User: A tryptophan on a loop stands out in this site on a response regulator receiver domain-containing protein from Chitinophagaceae. I have a 68-residue minibinder for it.

The target is: MKNGLPFTILLVDDDEDDRSFIDSAFLEVGFAEEVKKFINGKMLLHYLEQTEEELLPKLIVLDNTLPELDATDILHVLKSSSRYKHIPVIIFSSWITPLKRSQLISAGAYECIKKGDSFHELVSFALKLKNFSLKQ

The starting binder is: QRFTDQDFKRLKRAMARGDDETIIAIVTRFPALTNEEISELAVKYYPGDIAGQYDFKRAFAKRAYAAQ

Computed backbone of the complex, before any changes:
Amino acid sequence: MKNGLPFTILLVDDDEDDRSFIDSAFLEVGFAEEVKKFINGKMLLHYLEQTEEELLPKLIVLDNTLPELDATDILHVLKSSSRYKHIPVIIFSSWITPLKRSQLISAGAYECIKKGDSFHELVSFALKLKNFSLKQ
Amino acid sequence: QRFTDQDFKRLKRAMARGDDETIIAIVTRFPALTNEEISELAVKYYPGDIAGQYDFKRAFAKRAYAAQ
Repeated sequence: MKNGLPFTILLVDDDEDDRSFIDSAFLEVGFAEEVKKFINGKMLLHYLEQTEEELLPKLIVLDNTLPELDATDILHVLKSSSRYKHIPVIIFSSWITPLKRSQLISAGAYECIKKGDSFHELVSFALKLKNFSLKQ
Repeated sequence: QRFTDQDFKRLKRAMARGDDETIIAIVTRFPALTNEEISELAVKYYPGDIAGQYDFKRAFAKRAYAAQ
């Protein structure tokens, strides 16, 4: 916990550079301190297990390509839990087939968003996530 | 295959036009470049320019489209 305050968004991405760019994008929209990043699903799930219910996040964001536990695996764990199933999960992916998109939505993803090709688009994505999370 | 300043010039031009076909044609010539090496190139060509570095890495991420 950031000094006992909850993180509004939890984000999983295994690429260190991507996590730095995401941090820069959230900084641009004044929301970087509200976002906690993890390198994999195992660390995300461990964090949730240590988190009191009233401090759970408003939004979880998963990269589609993750080591060990993929986005579908993580969704199954989250959506089968009475503690976590209400937390919206957005998939953020460089590439997604229509079949994979359908599988993720069926597994409980709120939305699948394709990664844009520019940093401006990454900042727009961060603003969208900020606004979405504040309405939850 | 070594990524040269001339390769960068061509890639930058394609990126500015949003020419994904040309971007893919350029970046797929360098399948052996690691993510670490691509990050080093991004810093080399876009020093202190976070947006440029991100855009450069996204261009190389399109190598996966050719593998699809």

How do they meet?

Reply: Every structure and binding change here is computed, not measured. The binder mainly uses its fourth helix. Its Ile50, Ala51, Gln53 and Tyr54 cover a hydrophobic patch formed by target Phe21, Phe119 and Leu122. Binder Lys57 pairs with target Asp15 and Asp17, while binder Arg58 and Lys62 pair with target Asp117. Binder Tyr65 and Gln68 rest on the target's tryptophan, Trp95. Each variant is built on and compared with the incumbent, the best design so far, and all replacements are in the binder.

User: Is R2N+R58Q+K62A expected to increase affinity?

Reply: No; a decrease is expected. Binder Gln58 keeps the hydrogen bond to the target's Gly116 backbone but loses the one to Ser94, and both salt bridges to target Asp117 disappear. Position 2 makes no lasting contact, so the loss probably lies around that aspartate.

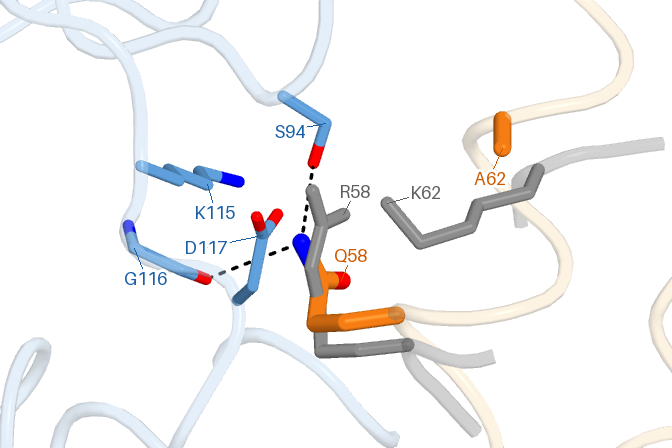
R58Q and K62A beside target Ser94, Gly116 and Asp117, with old side chains gray, new ones orange and target residues blue. These views use one predicted model apiece and draw its polar contacts as dashes; only those that persist from model to model count as bonds in the text.

User: What's the verdict on R29K+I50F+R58K?

Reply: Unfavourable, with much weaker predicted binding and no reliable placement. Phenylalanine may crowd target Phe21 and Phe119, where binder Ile50 sits, and lysine may not reproduce the hydrogen bonds of binder Arg58. Position 29 has no stable contact to lose.

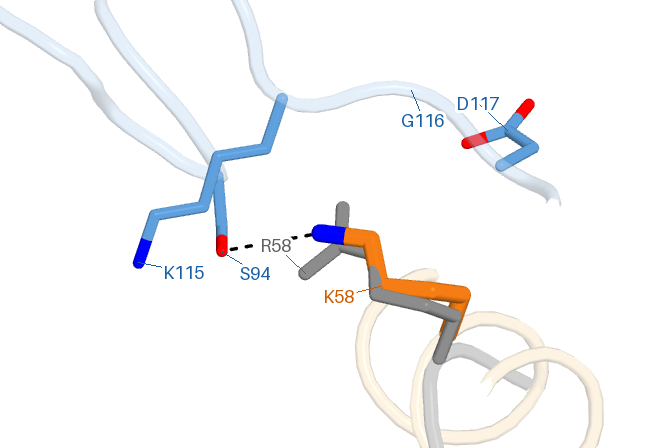
R58K near target Ser94, Gly116 and Asp117.

User: D20E+Y54F+Y65I: keep or toss, binding-wise?

Reply: Toss; predicted binding worsens. Binder Phe54 still covers the hydrophobic patch but, lacking a hydroxyl, loses the hydrogen bond to the target's Gly116 backbone. That is a plausible cause, though not isolated. Binder Ile65 still meets target Trp95, and binder Glu20 stays near the like-charged target Asp117.

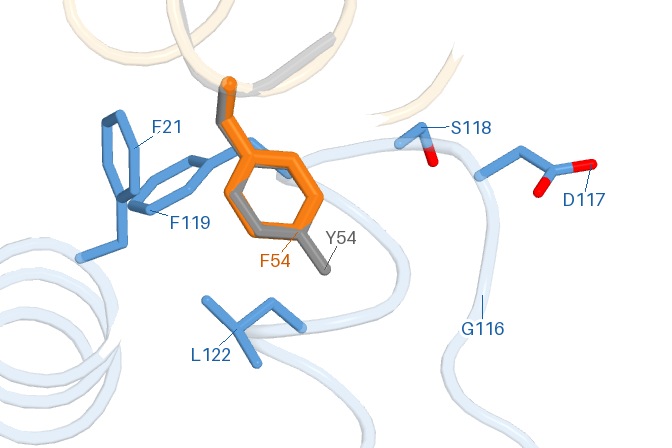
Y54F among target Phe21, Gly116, Phe119 and Leu122.

User: Does S39Y+Y54M+Q68F retain, exceed or fall short of the incumbent's binding?

Reply: It is predicted to fall far short, and its contacts are uncertain. It removes binder Ser39, which hydrogen-bonds to target Asp17 from the third helix, and the ring of binder Tyr54, while enlarging a neighbour of target Trp95. Any of these could contribute.

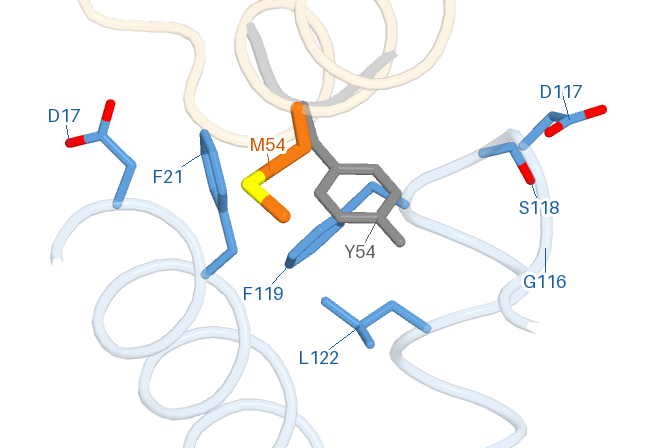
Y54M, laid onto the incumbent's pose, near target Phe21, Gly116 and Phe119.

User: Should I expect Q53I+Y54W+Y65K to boost binding?

Reply: No, expect a steep decline, with no dependable complex. Tryptophan may be too large for the space binder Tyr54 fills, although the residues facing target Phe21 and Trp95 at positions 53 and 65 also change.

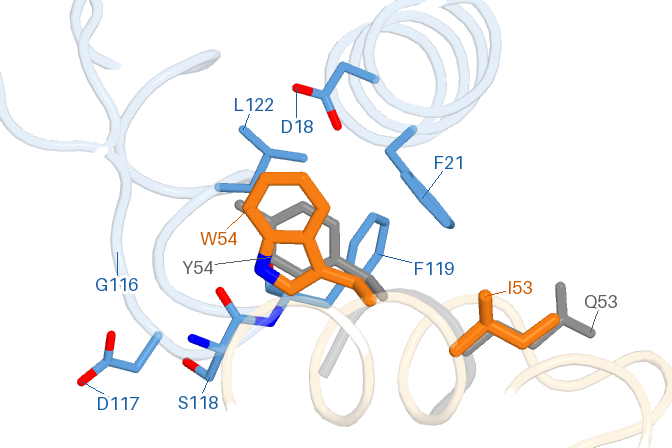
Y54W and Q53I near target Asp18, Phe21 and Phe119.

User: Does I50L+R58E+Q68F leave binding unchanged?

Reply: No, predicted binding drops sharply, and the binder's position is unresolved. Glutamate puts a negative charge where binder Arg58 pairs with target Asp117, so repulsion is likely. Altered packing against target Phe21, Phe119 and Trp95 may add to it.

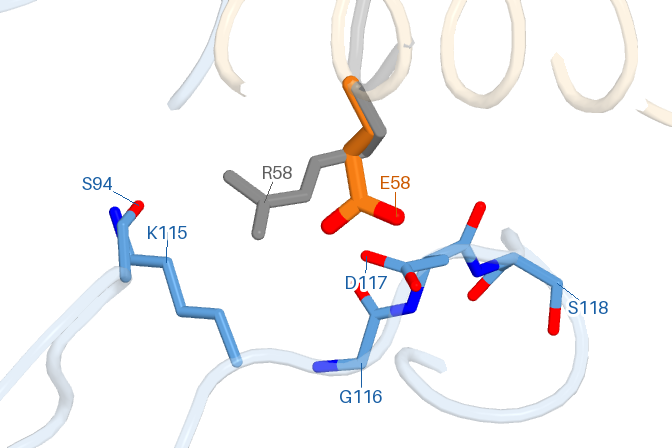
R58E, laid onto the incumbent's pose, beside target Ser94 and Asp117.

User: Is A51L+K57R+Y65I expected to increase affinity?

Reply: No; a large decrease is expected, without a trustworthy pose. Binder Lys57 bridges target Asp15 and Asp17 while lying against Phe21, a fit arginine may miss despite keeping the charge. Leucine at position 51 may also crowd target Phe119.

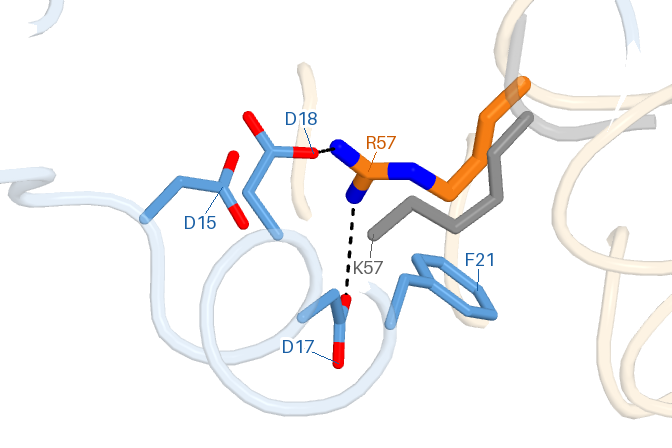
K57R near target Asp15, Asp17 and Phe21.

User: What's the verdict on S39T+I50Q+K62L?

Reply: Unfavourable: modelled binding is far weaker and the docking unclear. Glutamine brings a polar group to the hydrophobic patch, leucine cannot form a salt bridge with target Asp117, and threonine's extra methyl might disturb the hydrogen bond to target Asp17.

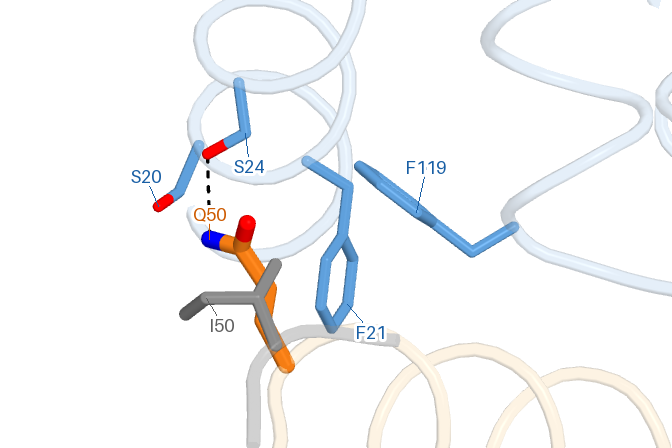
I50Q near target Phe21, Ser24 and Phe119.

User: A51I+Y54N+D55M: keep or toss?

Reply: Toss; computed binding worsens greatly, and no convincing arrangement emerges. Asparagine is probably too small and polar to stand in for binder Tyr54, and methionine gives up the carboxylate of binder Asp55, which hydrogen-bonds to the target's Phe119 backbone.

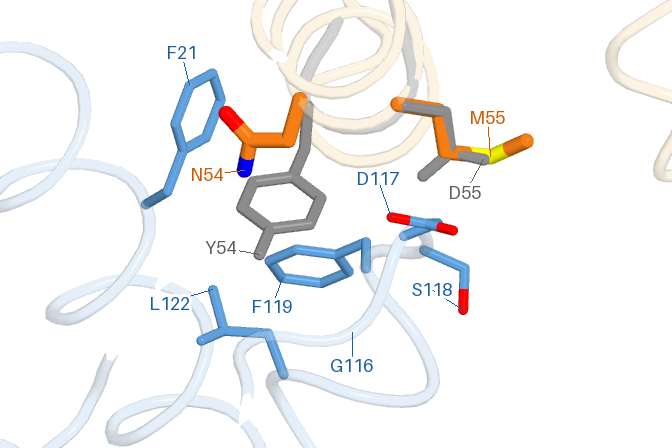
Y54N and D55M, laid onto the incumbent's pose, near target Phe21, Ser118 and Phe119.

User: Determine whether A51R+Y54K+Y65R retains, exceeds or falls short of the incumbent's binding.

Reply: It falls far short in the prediction, with no settled pose. All three replacements put positive charges against target aromatics, namely Phe21, Phe119 and Trp95. Despite the acids nearby, these surfaces appear to prefer uncharged partners.

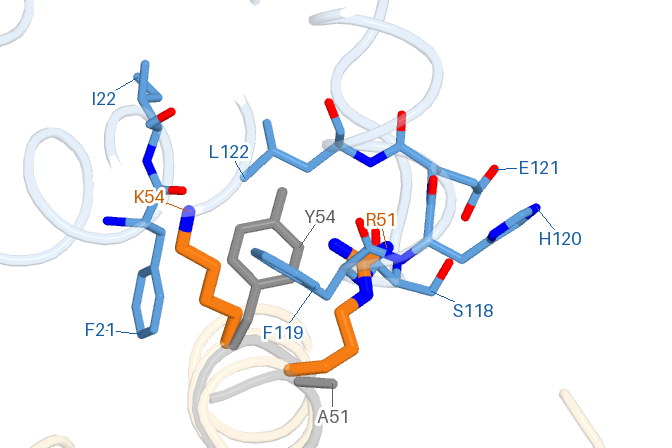
Y54K and A51R, laid onto the incumbent's pose, near target Phe21, Phe119 and Leu122.

User: Should I expect N35R+D55E+R58Q to boost binding?

Reply: Yes, a boost is predicted, and this becomes the incumbent. In the binder's third helix, Asn35 only grazes target Asp15, whereas the longer, positive Arg35 forms salt bridges with target Asp14 and Asp15. Binder Glu55 still touches target Ser118 but loses the backbone bond to Phe119. Binder Gln58 gives up its salt bridge yet keeps hydrogen bonds to target Ser94 and Gly116, and binder Tyr54 gains contact with target Asp117.

The new bridges plausibly outweigh the losses, though no replacement is isolated. Unlike in the earlier R58Q variant, binder Lys62 remains to pair with target Asp117.

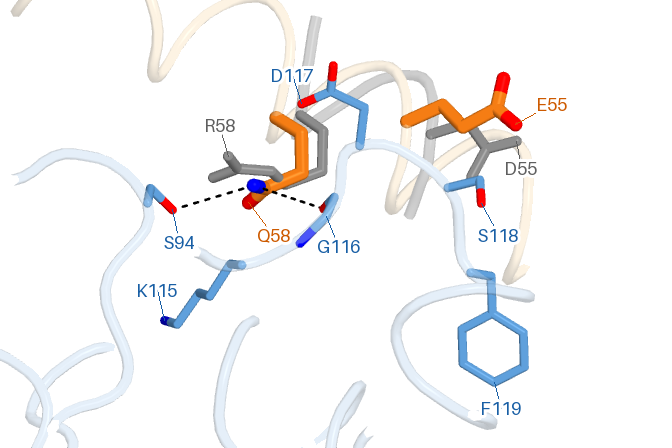
R58Q and D55E near target Ser94, Gly116, Asp117 and Ser118.

User: Does I50A+A51G+A61I leave binding unchanged?

Reply: No, predicted binding falls steeply, leaving the pose in doubt. Trimming positions 50 and 51 removes carbon that covers target Phe21 and Phe119, and glycine may loosen the helix. Isoleucine adds bulk where binder Ala61 just brushes target Ser94.

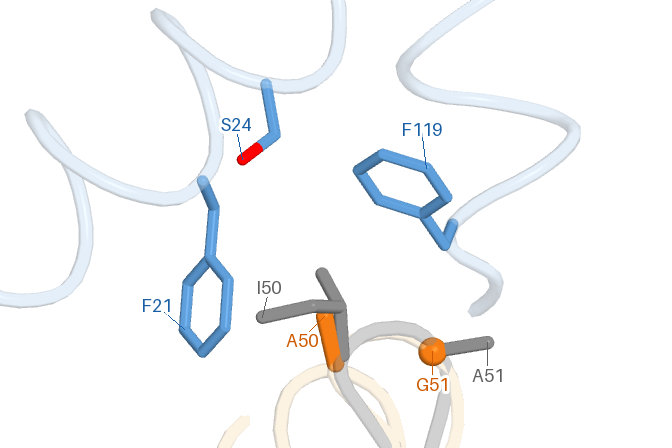
I50A and A51G beside target Phe21, Ser24 and Phe119.

User: Is A51D+E55S+Q58V expected to increase affinity?

Reply: No; a large decrease is expected. Binder Asp51 hardly reaches target Phe119, binder Ser55 loses the packing on target Ser118, and valine cannot make the hydrogen bonds to target Ser94 and Gly116. Binder Arg35 and Lys57 also lose some packing, suggesting a wider loosening.

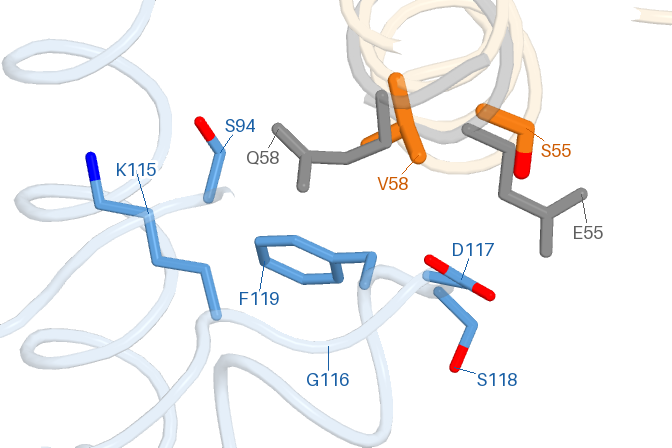
Q58V and E55S near target Ser94, Gly116 and Ser118.

User: What's the verdict on A51V+E55S+Y65F?

Reply: Unfavourable, with weaker predicted binding. Binder Val51 and Phe65 still lie against target Phe119 and Trp95, respectively. However, the tyrosine's hydrogen bond to target Lys114 is gone and binder Ser55 only skims target Ser118, which may explain the decline.

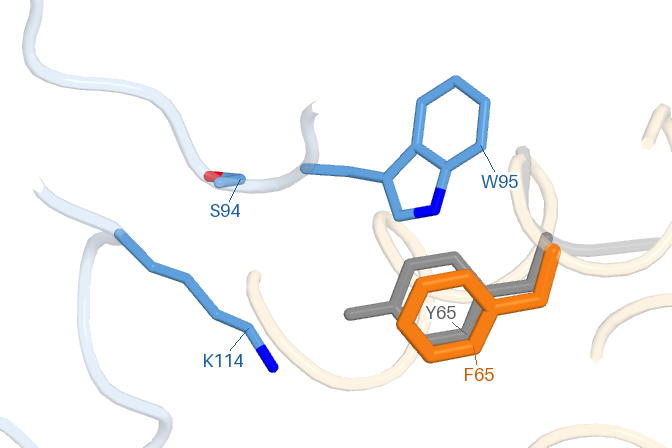
Y65F beside target Trp95 and Lys114.

User: A51P+Y54M+E55D: keep or toss?

Reply: Toss; predicted binding is much worse, with no credible docking. Aspartate merely restores the starting residue at position 55. Likelier causes are the loss of binder Tyr54's ring and hydroxyl, or proline distorting the helix beside target Phe119.

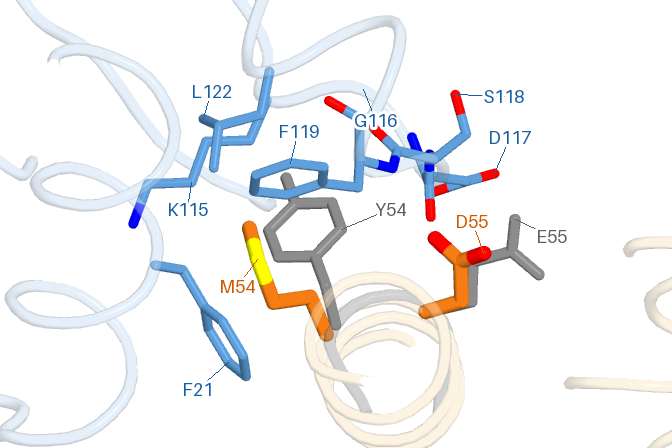
Y54M and E55D, laid onto the incumbent's pose, near target Phe21, Ser118 and Phe119.

User: Does R35V+E55M+Q68F retain, exceed or fall short of the incumbent's binding?

Reply: It is computed to fall far short, and the new contacts cannot be trusted. Valine has neither the reach nor the charge to bridge target Asp14 and Asp15, though the replacements facing target Ser118 and Trp95 may share the blame.

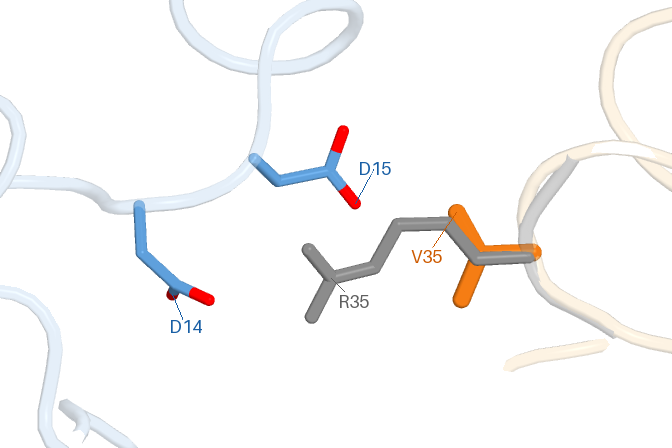
R35V, laid onto the incumbent's pose, near target Asp14 and Asp15.

User: Should I expect A51N+Y54K+Y65L to boost binding?

Reply: No, expect a large decline and an ill-defined complex. Asparagine and lysine probably make poor partners for the hydrophobic patch, and leucine lacks the hydroxyl that links binder Tyr65 to target Lys114.

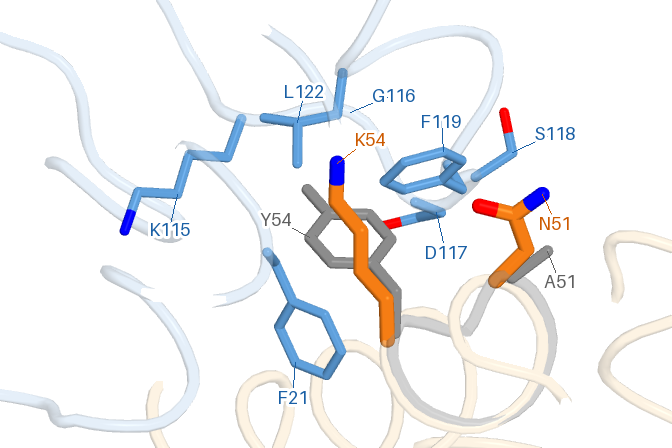
Y54K and A51N, laid onto the incumbent's pose, near target Phe21, Phe119 and Leu122.

User: Does Q58G+A61E+K62L leave binding unchanged?

Reply: No, modelled binding goes down sharply, without a reliable pose. Glycine has no side chain to hydrogen-bond with target Ser94 and Gly116, and leucine removes the remaining salt bridge to target Asp117. Glutamate adds a probably unwelcome negative charge to an acidic site.

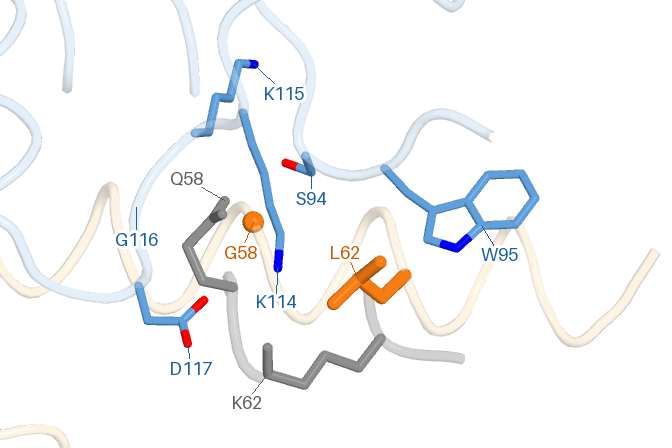
Q58G and K62L, laid onto the incumbent's pose, near target Ser94, Gly116 and Asp117.

User: Is Q1S+A16S+Q53R expected to increase affinity?

Reply: Yes, an increase is expected, making this the incumbent. Binder Arg53 leans on target Phe21, as the glutamine does, and positions 1 and 16 make no lasting contact before or after. Arginine can suit an aromatic ring in acidic surroundings, but the contacts do not explain the gain.

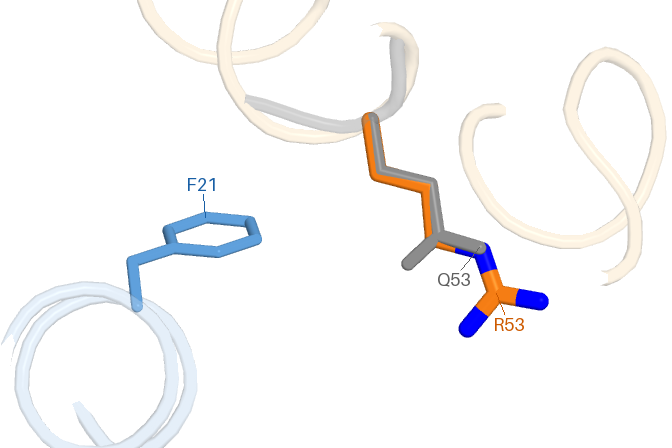
Q53R beside target Phe21.

User: Which design is best overall?

Reply: The one carrying Q1S+A16S+N35R+Q53R+D55E+R58Q, which has a confidently modelled interface and is predicted to bind far better than the start.

Its sequence is: SRFTDQDFKRLKRAMSRGDDETIIAIVTRFPALTREEISELAVKYYPGDIAGRYEFKQAFAKRAYAAQ

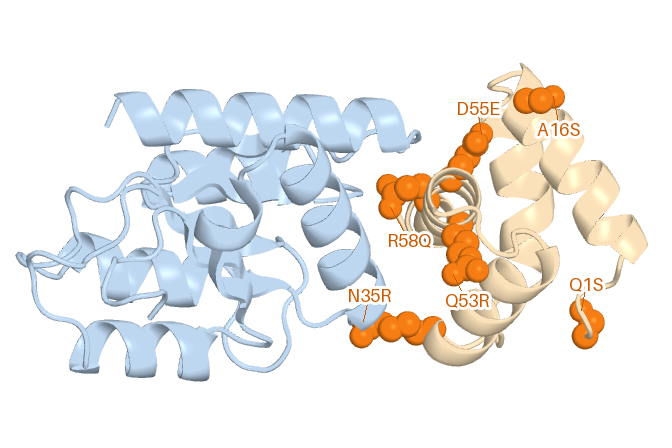
The whole final complex, with the target pale blue, the binder pale orange and side chains that differ from the start as orange spheres.

User: What does this target want from a binder?

Reply: The replacements always come in groups, so preferences at single positions are inferences. On the target's hydrophobic patch, the predictions favour binder Ile50, a small Ala51 and Tyr54, whose ring packs broadly while its hydroxyl reaches the target's Gly116 backbone. Binder Arg53 fits alongside, on target Phe21.

Around the patch, they favour positive side chains placed at the acids: binder Arg35 for target Asp14 and Asp15, binder Lys57 for target Asp15 and Asp17, and binder Lys62 for target Asp117. Position 58 suits glutamine or arginine, hydrogen-bonding to target Ser94 and Gly116. The best design also keeps binder Ser39 bonded to target Asp17, and binder Tyr65 and Gln68 on target Trp95, with the tyrosine bonded to target Lys114.

The predictions argue against replacing binder Tyr54, even with another aromatic, reshaping or charging positions 50 and 51, putting an acid at position 58, and trading salt bridges or hydrogen bonds for plain hydrophobic side chains.